# Side-chain substitutions in a minibinder against a Legionella DUF3757 protein

The target was a DUF3757 domain-containing protein from Legionella, possibly a single domain of it, and the binder was a helical minibinder of 74 residues.

Target sequence: MNNWRLVPGLFFIIFSTFVQAKLYTLACPKQINRTEHINNSQDNWETLPDIPNNFLNGVSFYSGHPKKGVSLRPNSIKKNMAKWTFSGKETIYIVCEYNQTGIKLAQPLAKKTSQCTVDYNPYLKTNDGFLPEKIQCTN

Starting binder sequence: MDKDFKELRKLLKKLDKDSPEDLKKVKKQLRKINRKLGLTTDEMIEYLKKQGFTKKEINEIMGYKYEALEEERQ

The predicted pose of the binder on its target:
């Protein structure tokens, strides 16, 4: 009389794949070495080689290539950290800046990068602030 | 004032780059100078020039300074 009907339930296991932002790190070289040359030779004058004193001074982000792109202001600034958020419409470039030279290092960020944070060392002054130490980006 | 940089020069003259103990002494002295003076990059370079350090020595010192201050955060 009391028959339990076992209904074979098709058990749908819904695997929720969590969309997980990927965190990645970048580092600006703390020093660069360069060679200087005169493009217009100077008769009777010798060029003496120099030892470079070019140390990391700052980091910035550009929307588009830095030659034609727009330097971006951080969206938030805290005591030892700055954060940039990006629309994802253009390639973002990271640019490392150095003291006593106009030479900069630039590279594109990974595609679909939505934000970066720069963590500064509060113990180490540069000319324009503090040393950028850790650069973390999310794509 | 100059005594802190005299001590730095003394430690650098004795430095065996393969000795962790010697390097630790150099880094400790650089942390002391940084806490005392808090110089910017270009101020530190100019001060080292005035103390008679060569450009090569300045590059080495600044490298050790960055290492010392990164380690201080940890």
């Amino acid at each position: 009389m009391n028959n339990w009907r076992l209904v074979p339930g098709l058990f749908f296991i819904i695997f929720s794949t969590f969309v997980q932002a990927k965190l990645y790190t970048l580092a600006c070289p703390k020093q660069i070495n360069r060679t200087e040359h005169i493009n217009n030779s100077q008769d009777n004058w010798e060029t003496l080689p120099d030892i470079p004193n070019n140390f990391l001074n700052g980091v910035s982000f550009y929307s588009g290539h830095p030659k034609k792109g727009v330097s971006l202001r951080p969206n938030s600034i805290k005591k030892n950290m700055a954060k940039w958020t990006f629309s994802g419409k253009e390639t973002i470039y990271i640019v490392c800046e150095y003291n006593q030279t106009g030479i900069k290092l630039a590279q594109p960020l990974a595609k679909k990068t939505s934000q970066c944070t720069v963590d500064y060392n509060p113990y180490l002054k540069t000319n324009d602030g503090f040393l950028p130490e850790k650069i973390q980006c999310t794509n | 004032m100059d005594k802190d940089f005299k001590e730095l020069r003394k430690l650098l003259k004795k430095l065996d780059k393969d000795s962790p103990e010697d390097l630790k002494k150099v880094k400790k002295q650089l942390r002391k100078i940084n806490r005392k003076l808090g110089l910017t990059t270009d101020e530190m370079i100019e001060y080292l020039k005035k103390q008679g350090f060569t450009k090569k020595e300045i590059n080495e010192i600044m490298g050790y300074k960055y290492e010392a201050l990164e380690e201080e955060r940890q």

The target's site combined strands and loops. It included the stretch from Asp119 to Asn127, a nonpolar patch formed by Phe55, Leu56, Leu124 and Leu131, the polar pair Asn99 and Gln100, and the charged Lys30 and Glu133. The starting binder met this surface mainly through helix 4 and the beginning of helix 3. Every structure and effect on binding described here came from computation, not experiment.

## 1. Phenylalanine in place of Arg73

With phenylalanine in place of Arg73 in helix 4, the binder was predicted to bind more tightly and became the running best. Arginine had formed salt bridges with target Asp119 and Glu133, hydrogen-bonded to the Tyr120 backbone and rested against Asn121, Pro122 and Tyr123. Phenylalanine simply lay against Asn121, Pro122 and Glu133. A ring covering this surface may have been worth more than charged contacts that compete with water.

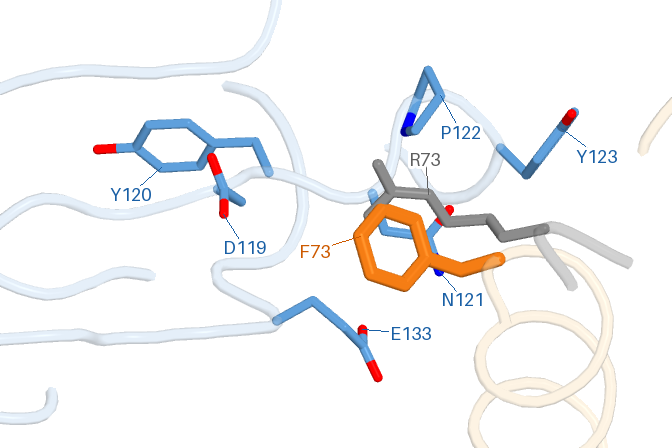
Phenylalanine (orange) in place of binder Arg73 (gray), with target residues including Asp119, Asn121, Pro122 and Glu133 in blue. Throughout, dashed lines are the polar contacts of just the one model drawn; the text follows the consensus of the predictions, so the two can differ.

## 2. Tryptophan in place of Tyr66

Tryptophan in place of Tyr66 in helix 4 weakened predicted binding and was dropped. Tyrosine had contacted target Phe55, Leu124 and Leu131 and hydrogen-bonded to the Leu56 backbone. Tryptophan reached Lys30 and all three leucines but lost Phe55 and the hydrogen bond. Elsewhere, binder Thr41 and Ile45 gained contacts, and binder Lys49 replaced Lys55 in a salt bridge with target Asp50, suggesting that the larger ring shifted the fit.

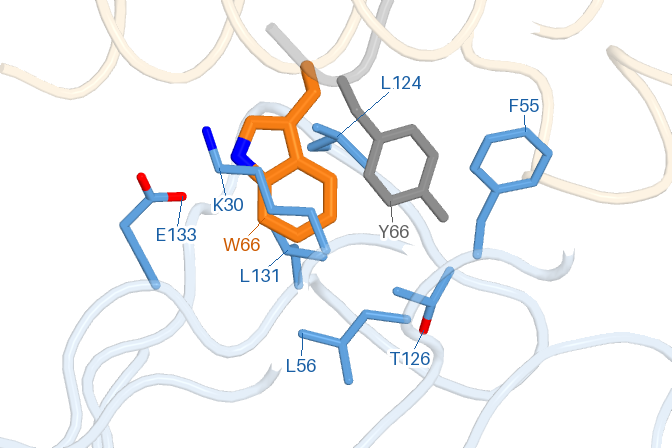
Tryptophan in place of binder Tyr66, with target Lys30, Phe55, Leu56, Leu124 and Leu131.

## 3. Leucine in place of Glu70

The variant with leucine in place of Glu70 in helix 4 was predicted to bind far more weakly and was discarded. Glutamate had sat against target Glu133 despite their like charges. Leucine removed that repulsion and touched target Lys30, Leu131 and Glu133, but it may have shielded the two charged groups from water without offering either a polar partner.

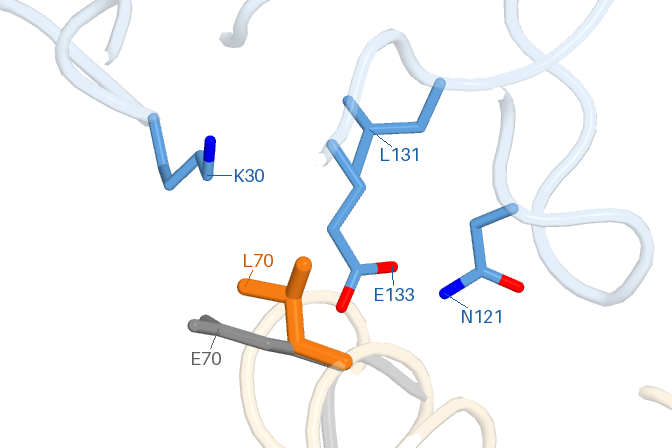
Leucine in place of binder Glu70, near target Lys30, Leu131 and Glu133.

## 4. Aspartate in place of Phe73

Aspartate in place of Phe73 made predicted binding far weaker, so phenylalanine stayed. The ring had covered target Asn121, Pro122 and Glu133, whereas the variant could not be placed reliably on the target. A short, acidic side chain would probably lose that packing and be repelled by target Asp119 and Glu133.

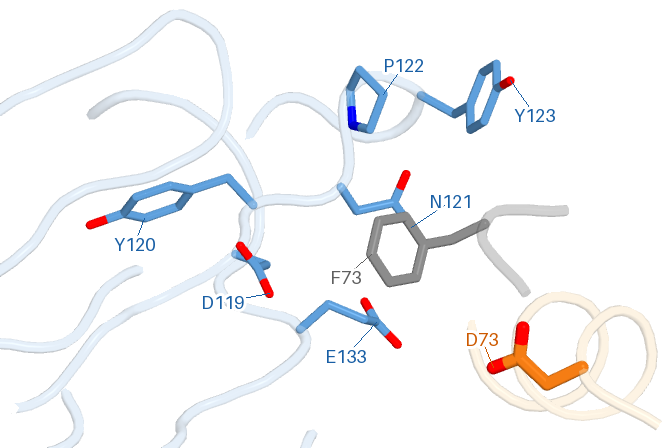
Aspartate in place of binder Phe73, overlaid on the earlier design's pose, with target Asp119, Asn121, Pro122 and Glu133.

## 5. Serine in place of Tyr66

With serine in place of Tyr66, the design was predicted to bind more weakly and was not kept. Serine only grazed target Lys30 and Leu124, giving up tyrosine's nonpolar packing and its bond to the Leu56 backbone. A new contact between binder Thr41 and target Phe55 did not compensate. Together with the tryptophan result, this suggested that the patch suited a ring of tyrosine's size tipped with a hydroxyl.

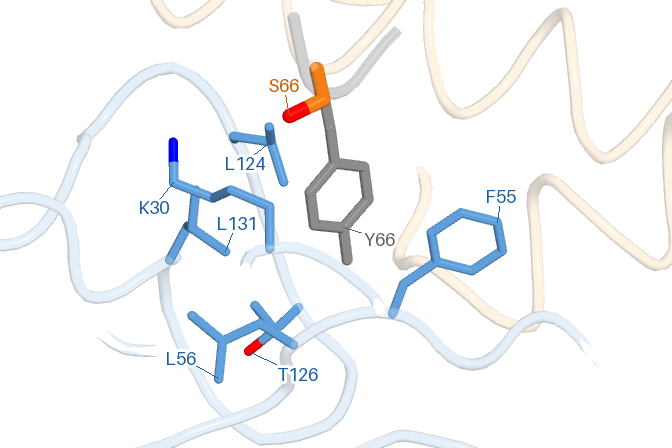
Serine in place of binder Tyr66, with target Lys30, Phe55, Leu56 and Leu124.

## 6. Tyrosine in place of Met62

Predicted binding became far weaker with tyrosine in place of Met62 in helix 4, and the running best stood. Methionine had leaned on target Phe55, while the variant yielded no dependable model of the complex. A flexible side chain may have fitted against Phe55 where a rigid, bulkier ring could not.

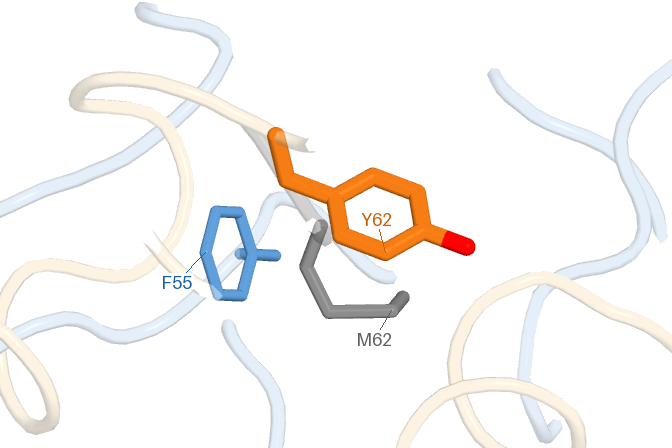
Tyrosine in place of binder Met62, superimposed on the earlier design's pose beside target Phe55.

## 7. Leucine in place of Glu72

Leucine in place of Glu72 in helix 4 gave a design predicted to bind more tightly, and it joined Phe73 in the running best. Both side chains lay against target Tyr123, but nonpolar leucine was plausibly a better partner for the aromatic ring than a carboxylate. Binder Tyr66 also gained packing against target Leu56.

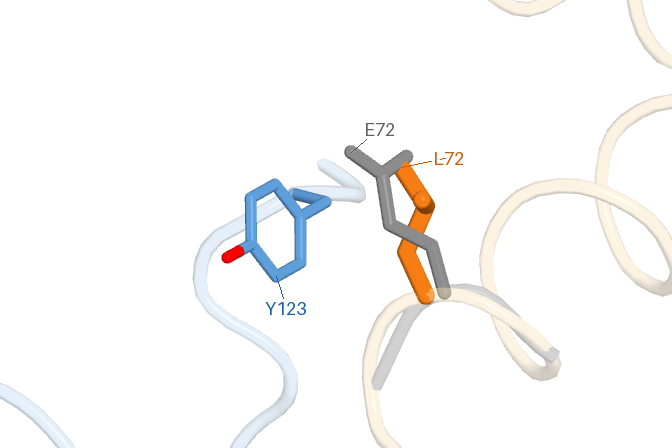
Leucine in place of binder Glu72, next to target Tyr123.

## 8. Arginine in place of Lys65

The binder was predicted to bind more weakly with arginine in place of Lys65 in helix 4, so lysine was retained. Either residue only brushed target Leu124. However, binder Tyr66, Leu69 and Phe73 lost packing against target Leu56, Tyr123 and Pro122, respectively. Although it conserved charge, the substitution may have disturbed how the helix was seated.

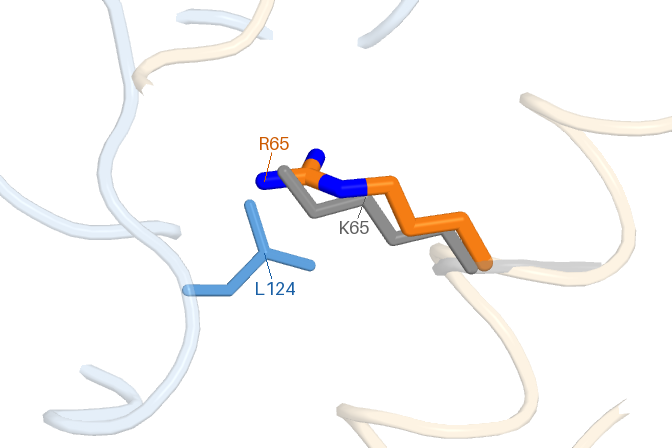
Arginine in place of binder Lys65, with target Leu124.

## 9. Alanine in place of Leu69

Alanine in place of Leu69 in helix 4 left predicted binding about the same and was not adopted. Like leucine, alanine contacted target Tyr123 and Leu124 and hydrogen-bonded through its backbone to Asn121. The outer atoms of leucine therefore seemed to contribute little.

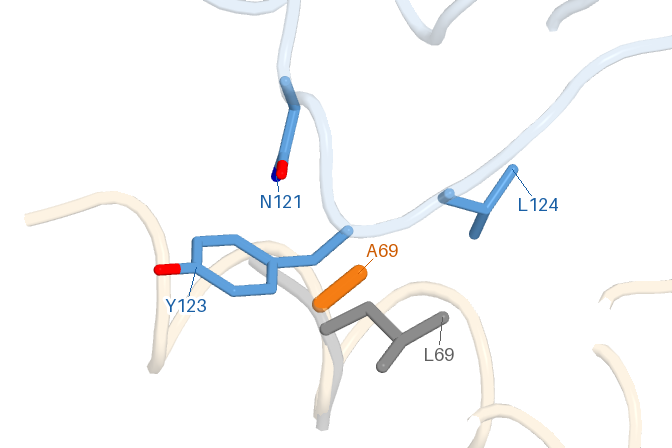
Alanine in place of binder Leu69, with target Asn121, Tyr123 and Leu124.

## 10. Isoleucine in place of Leu39

With isoleucine in place of Leu39, in the loop between helices 2 and 3, the design was predicted to bind more weakly and was set aside. Both residues made only marginal contact with target Lys125, so the contacts did not explain the loss. Isoleucine branches next to the backbone, which may have suited the loop less well.

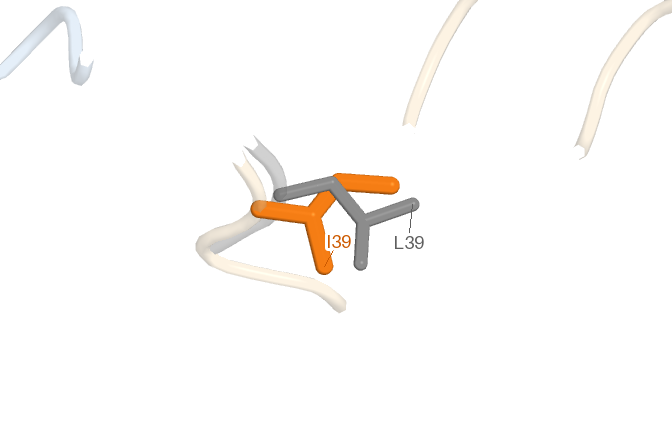
Isoleucine in place of binder Leu39, with no target residue close enough to draw.

## 11. Serine in place of Glu70

Serine in place of Glu70 tightened predicted binding and was carried forward with Leu72 and Phe73. Where glutamate had held a negative charge against target Glu133, serine formed a hydrogen bond to it. This exchange apparently outweighed a lost contact between binder Leu69 and target Tyr123. Because leucine had also removed the charge, serine's small size and polarity probably mattered as well.

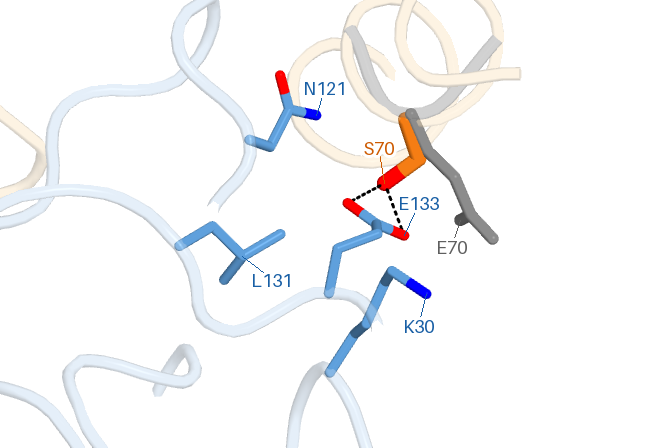
Serine in place of binder Glu70, with target Lys30, Asn121, Leu131 and Glu133.

## 12. Asparagine in place of Lys55

Predicted binding was essentially unchanged by asparagine in place of Lys55 in helix 4, and the running best kept lysine. By this stage lysine scarcely reached target Asp50, whereas asparagine hydrogen-bonded to it and nestled against both Asp50 and Ile51. Binder Lys56, Asn59 and Tyr66 also gained contacts, while Thr40 lost its contact with target Lys125. The added contacts brought no evident net benefit.

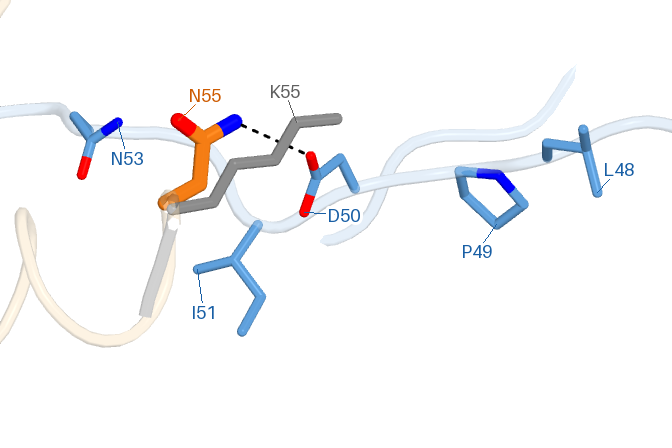
Asparagine in place of binder Lys55, near target Asp50, Ile51 and Asn53.

## 13. Serine in place of Asn59

A design with serine in place of Asn59 in helix 4 was predicted to bind far more weakly and was rejected. Asparagine had rested against target Asn53, and the variant's position on the target was uncertain. Serine may have been too short to preserve that contact, although this alone hardly explained so large a loss.

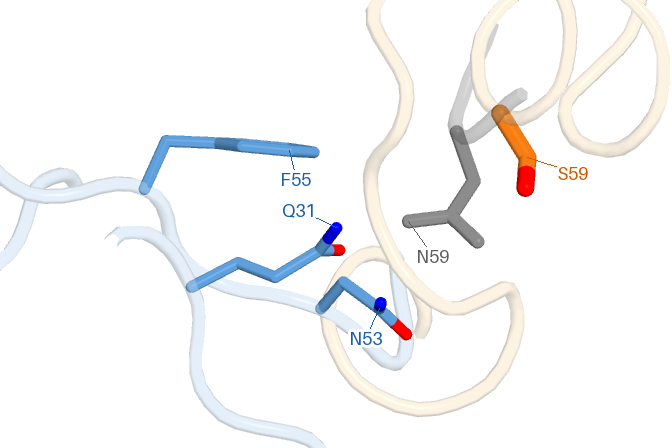
Serine in place of binder Asn59, overlaid on the earlier design's pose, with target Gln31, Asn53 and Phe55.

## 14. Arginine in place of Phe73

Arginine in place of Phe73, a return to the starting residue, weakened predicted binding, and phenylalanine remained. Arginine kept the contacts with target Asn121 and Pro122 and regained Tyr123, the bond to the Tyr120 backbone and the Glu133 salt bridge. The preference for the ring thus persisted alongside binder Ser70 and Leu72, perhaps because burying it displaced less tightly held water.

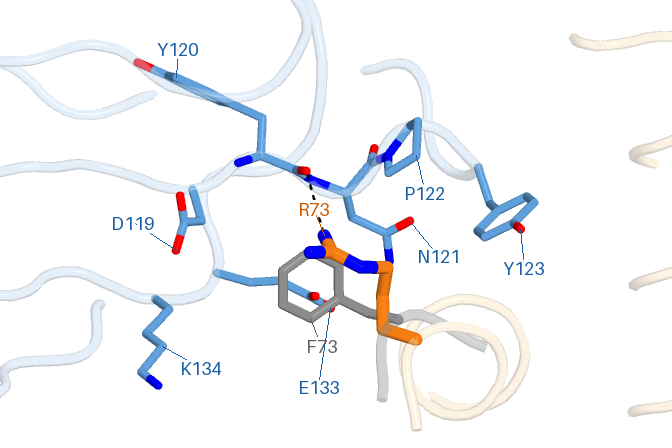
Arginine in place of binder Phe73, with target Tyr120, Asn121, Pro122, Tyr123 and Glu133.

## 15. Glycine in place of Leu37

With glycine in place of Leu37 in helix 2, the binder was predicted to bind about as tightly as before, and the substitution was not kept. Neither residue touched the target consistently, which may explain the tolerance. Binder Thr40 again lost its packing against target Lys125 at no apparent cost.

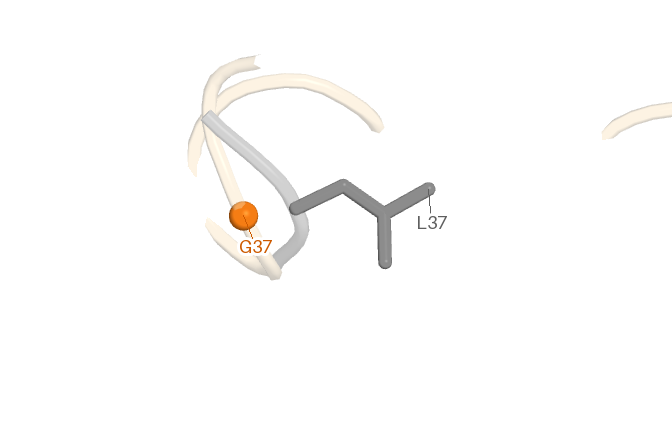
Glycine in place of binder Leu37, with no target residue near enough to show.

## 16. Alanine in place of Leu39

Alanine in place of Leu39 made no appreciable difference to predicted binding, leaving the running best as it was. Alanine, like leucine, only skimmed target Lys125, while binder Lys55, Ile58 and Asn59 gained contacts with target Ile51. A large side chain appeared unnecessary at this loop position.

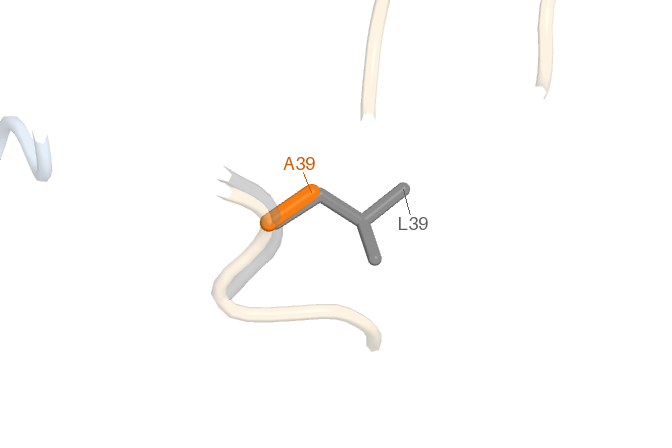
Alanine in place of binder Leu39, with no target residue within drawing distance.

## 17. Aspartate in place of Leu39

The variant carrying aspartate in place of Leu39 was predicted to bind more weakly and was dropped. Aspartate made the same glancing contact with target Lys125 as leucine and formed no salt bridge, so the contacts again offered no explanation. Since alanine was tolerated and isoleucine was not, the loop's conformational preferences may have mattered more than side-chain size.

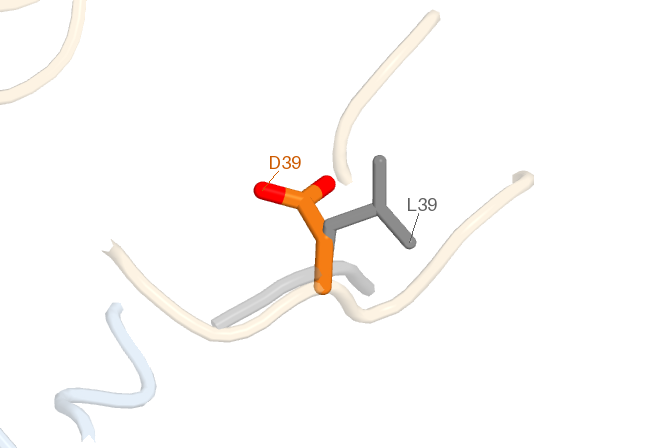
Aspartate in place of binder Leu39, with no target residue close enough to appear.

## The final design and what the target favored

The overall best design was that of trial 11, with serine in place of Glu70, leucine in place of Glu72 and phenylalanine in place of Arg73. It was predicted to bind far more tightly than the starting design, and its interface was modelled with confidence.

Final binder sequence: MDKDFKELRKLLKKLDKDSPEDLKKVKKQLRKINRKLGLTTDEMIEYLKKQGFTKKEINEIMGYKYEALSELFQ

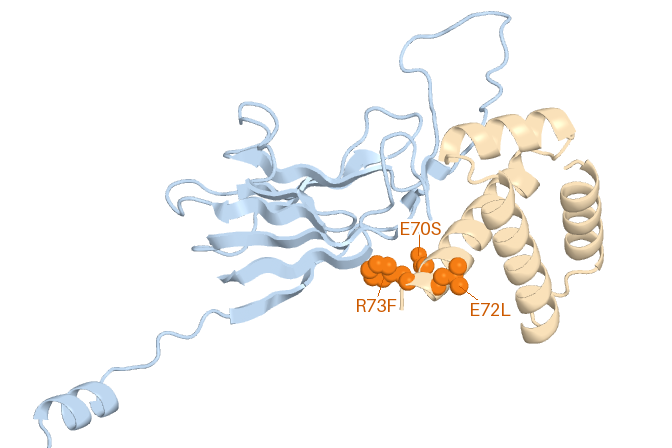
The final complex, with the target in pale blue, the binder in pale orange and side chains that differ from the start as orange spheres.

One part of the modelled interface was a polar network whose residues were never varied. Binder Asn34 hydrogen-bonded to the backbone of target Tyr123, binder Gly38 and Thr41 to target Lys125, and binder Asp42 to target Asn99, Gln100 and Asn127.

Helix 4 carried most of the remainder. There the predictions favored asparagine at binder position 59 against target Asn53, flexible methionine at 62 against Phe55, and tyrosine at 66 to cover the nonpolar patch and bond to the Leu56 backbone. They also favored a small hydrogen-bond donor at 70 for Glu133, a nonpolar side chain at 72 for Tyr123, and an aromatic ring at 73 over Asn121 and Pro122. Glycine at 37, alanine at 39 or 69, and asparagine at 55 were individually tolerated.

The predictions argued against acidic residues at binder positions 70 and 73 near target Glu133, leucine at 70, arginine at 65 or 73, and isoleucine or aspartate at 39. They likewise disfavored bulkier aromatic side chains at 62 and 66, and shortening either 59 or 66 to serine.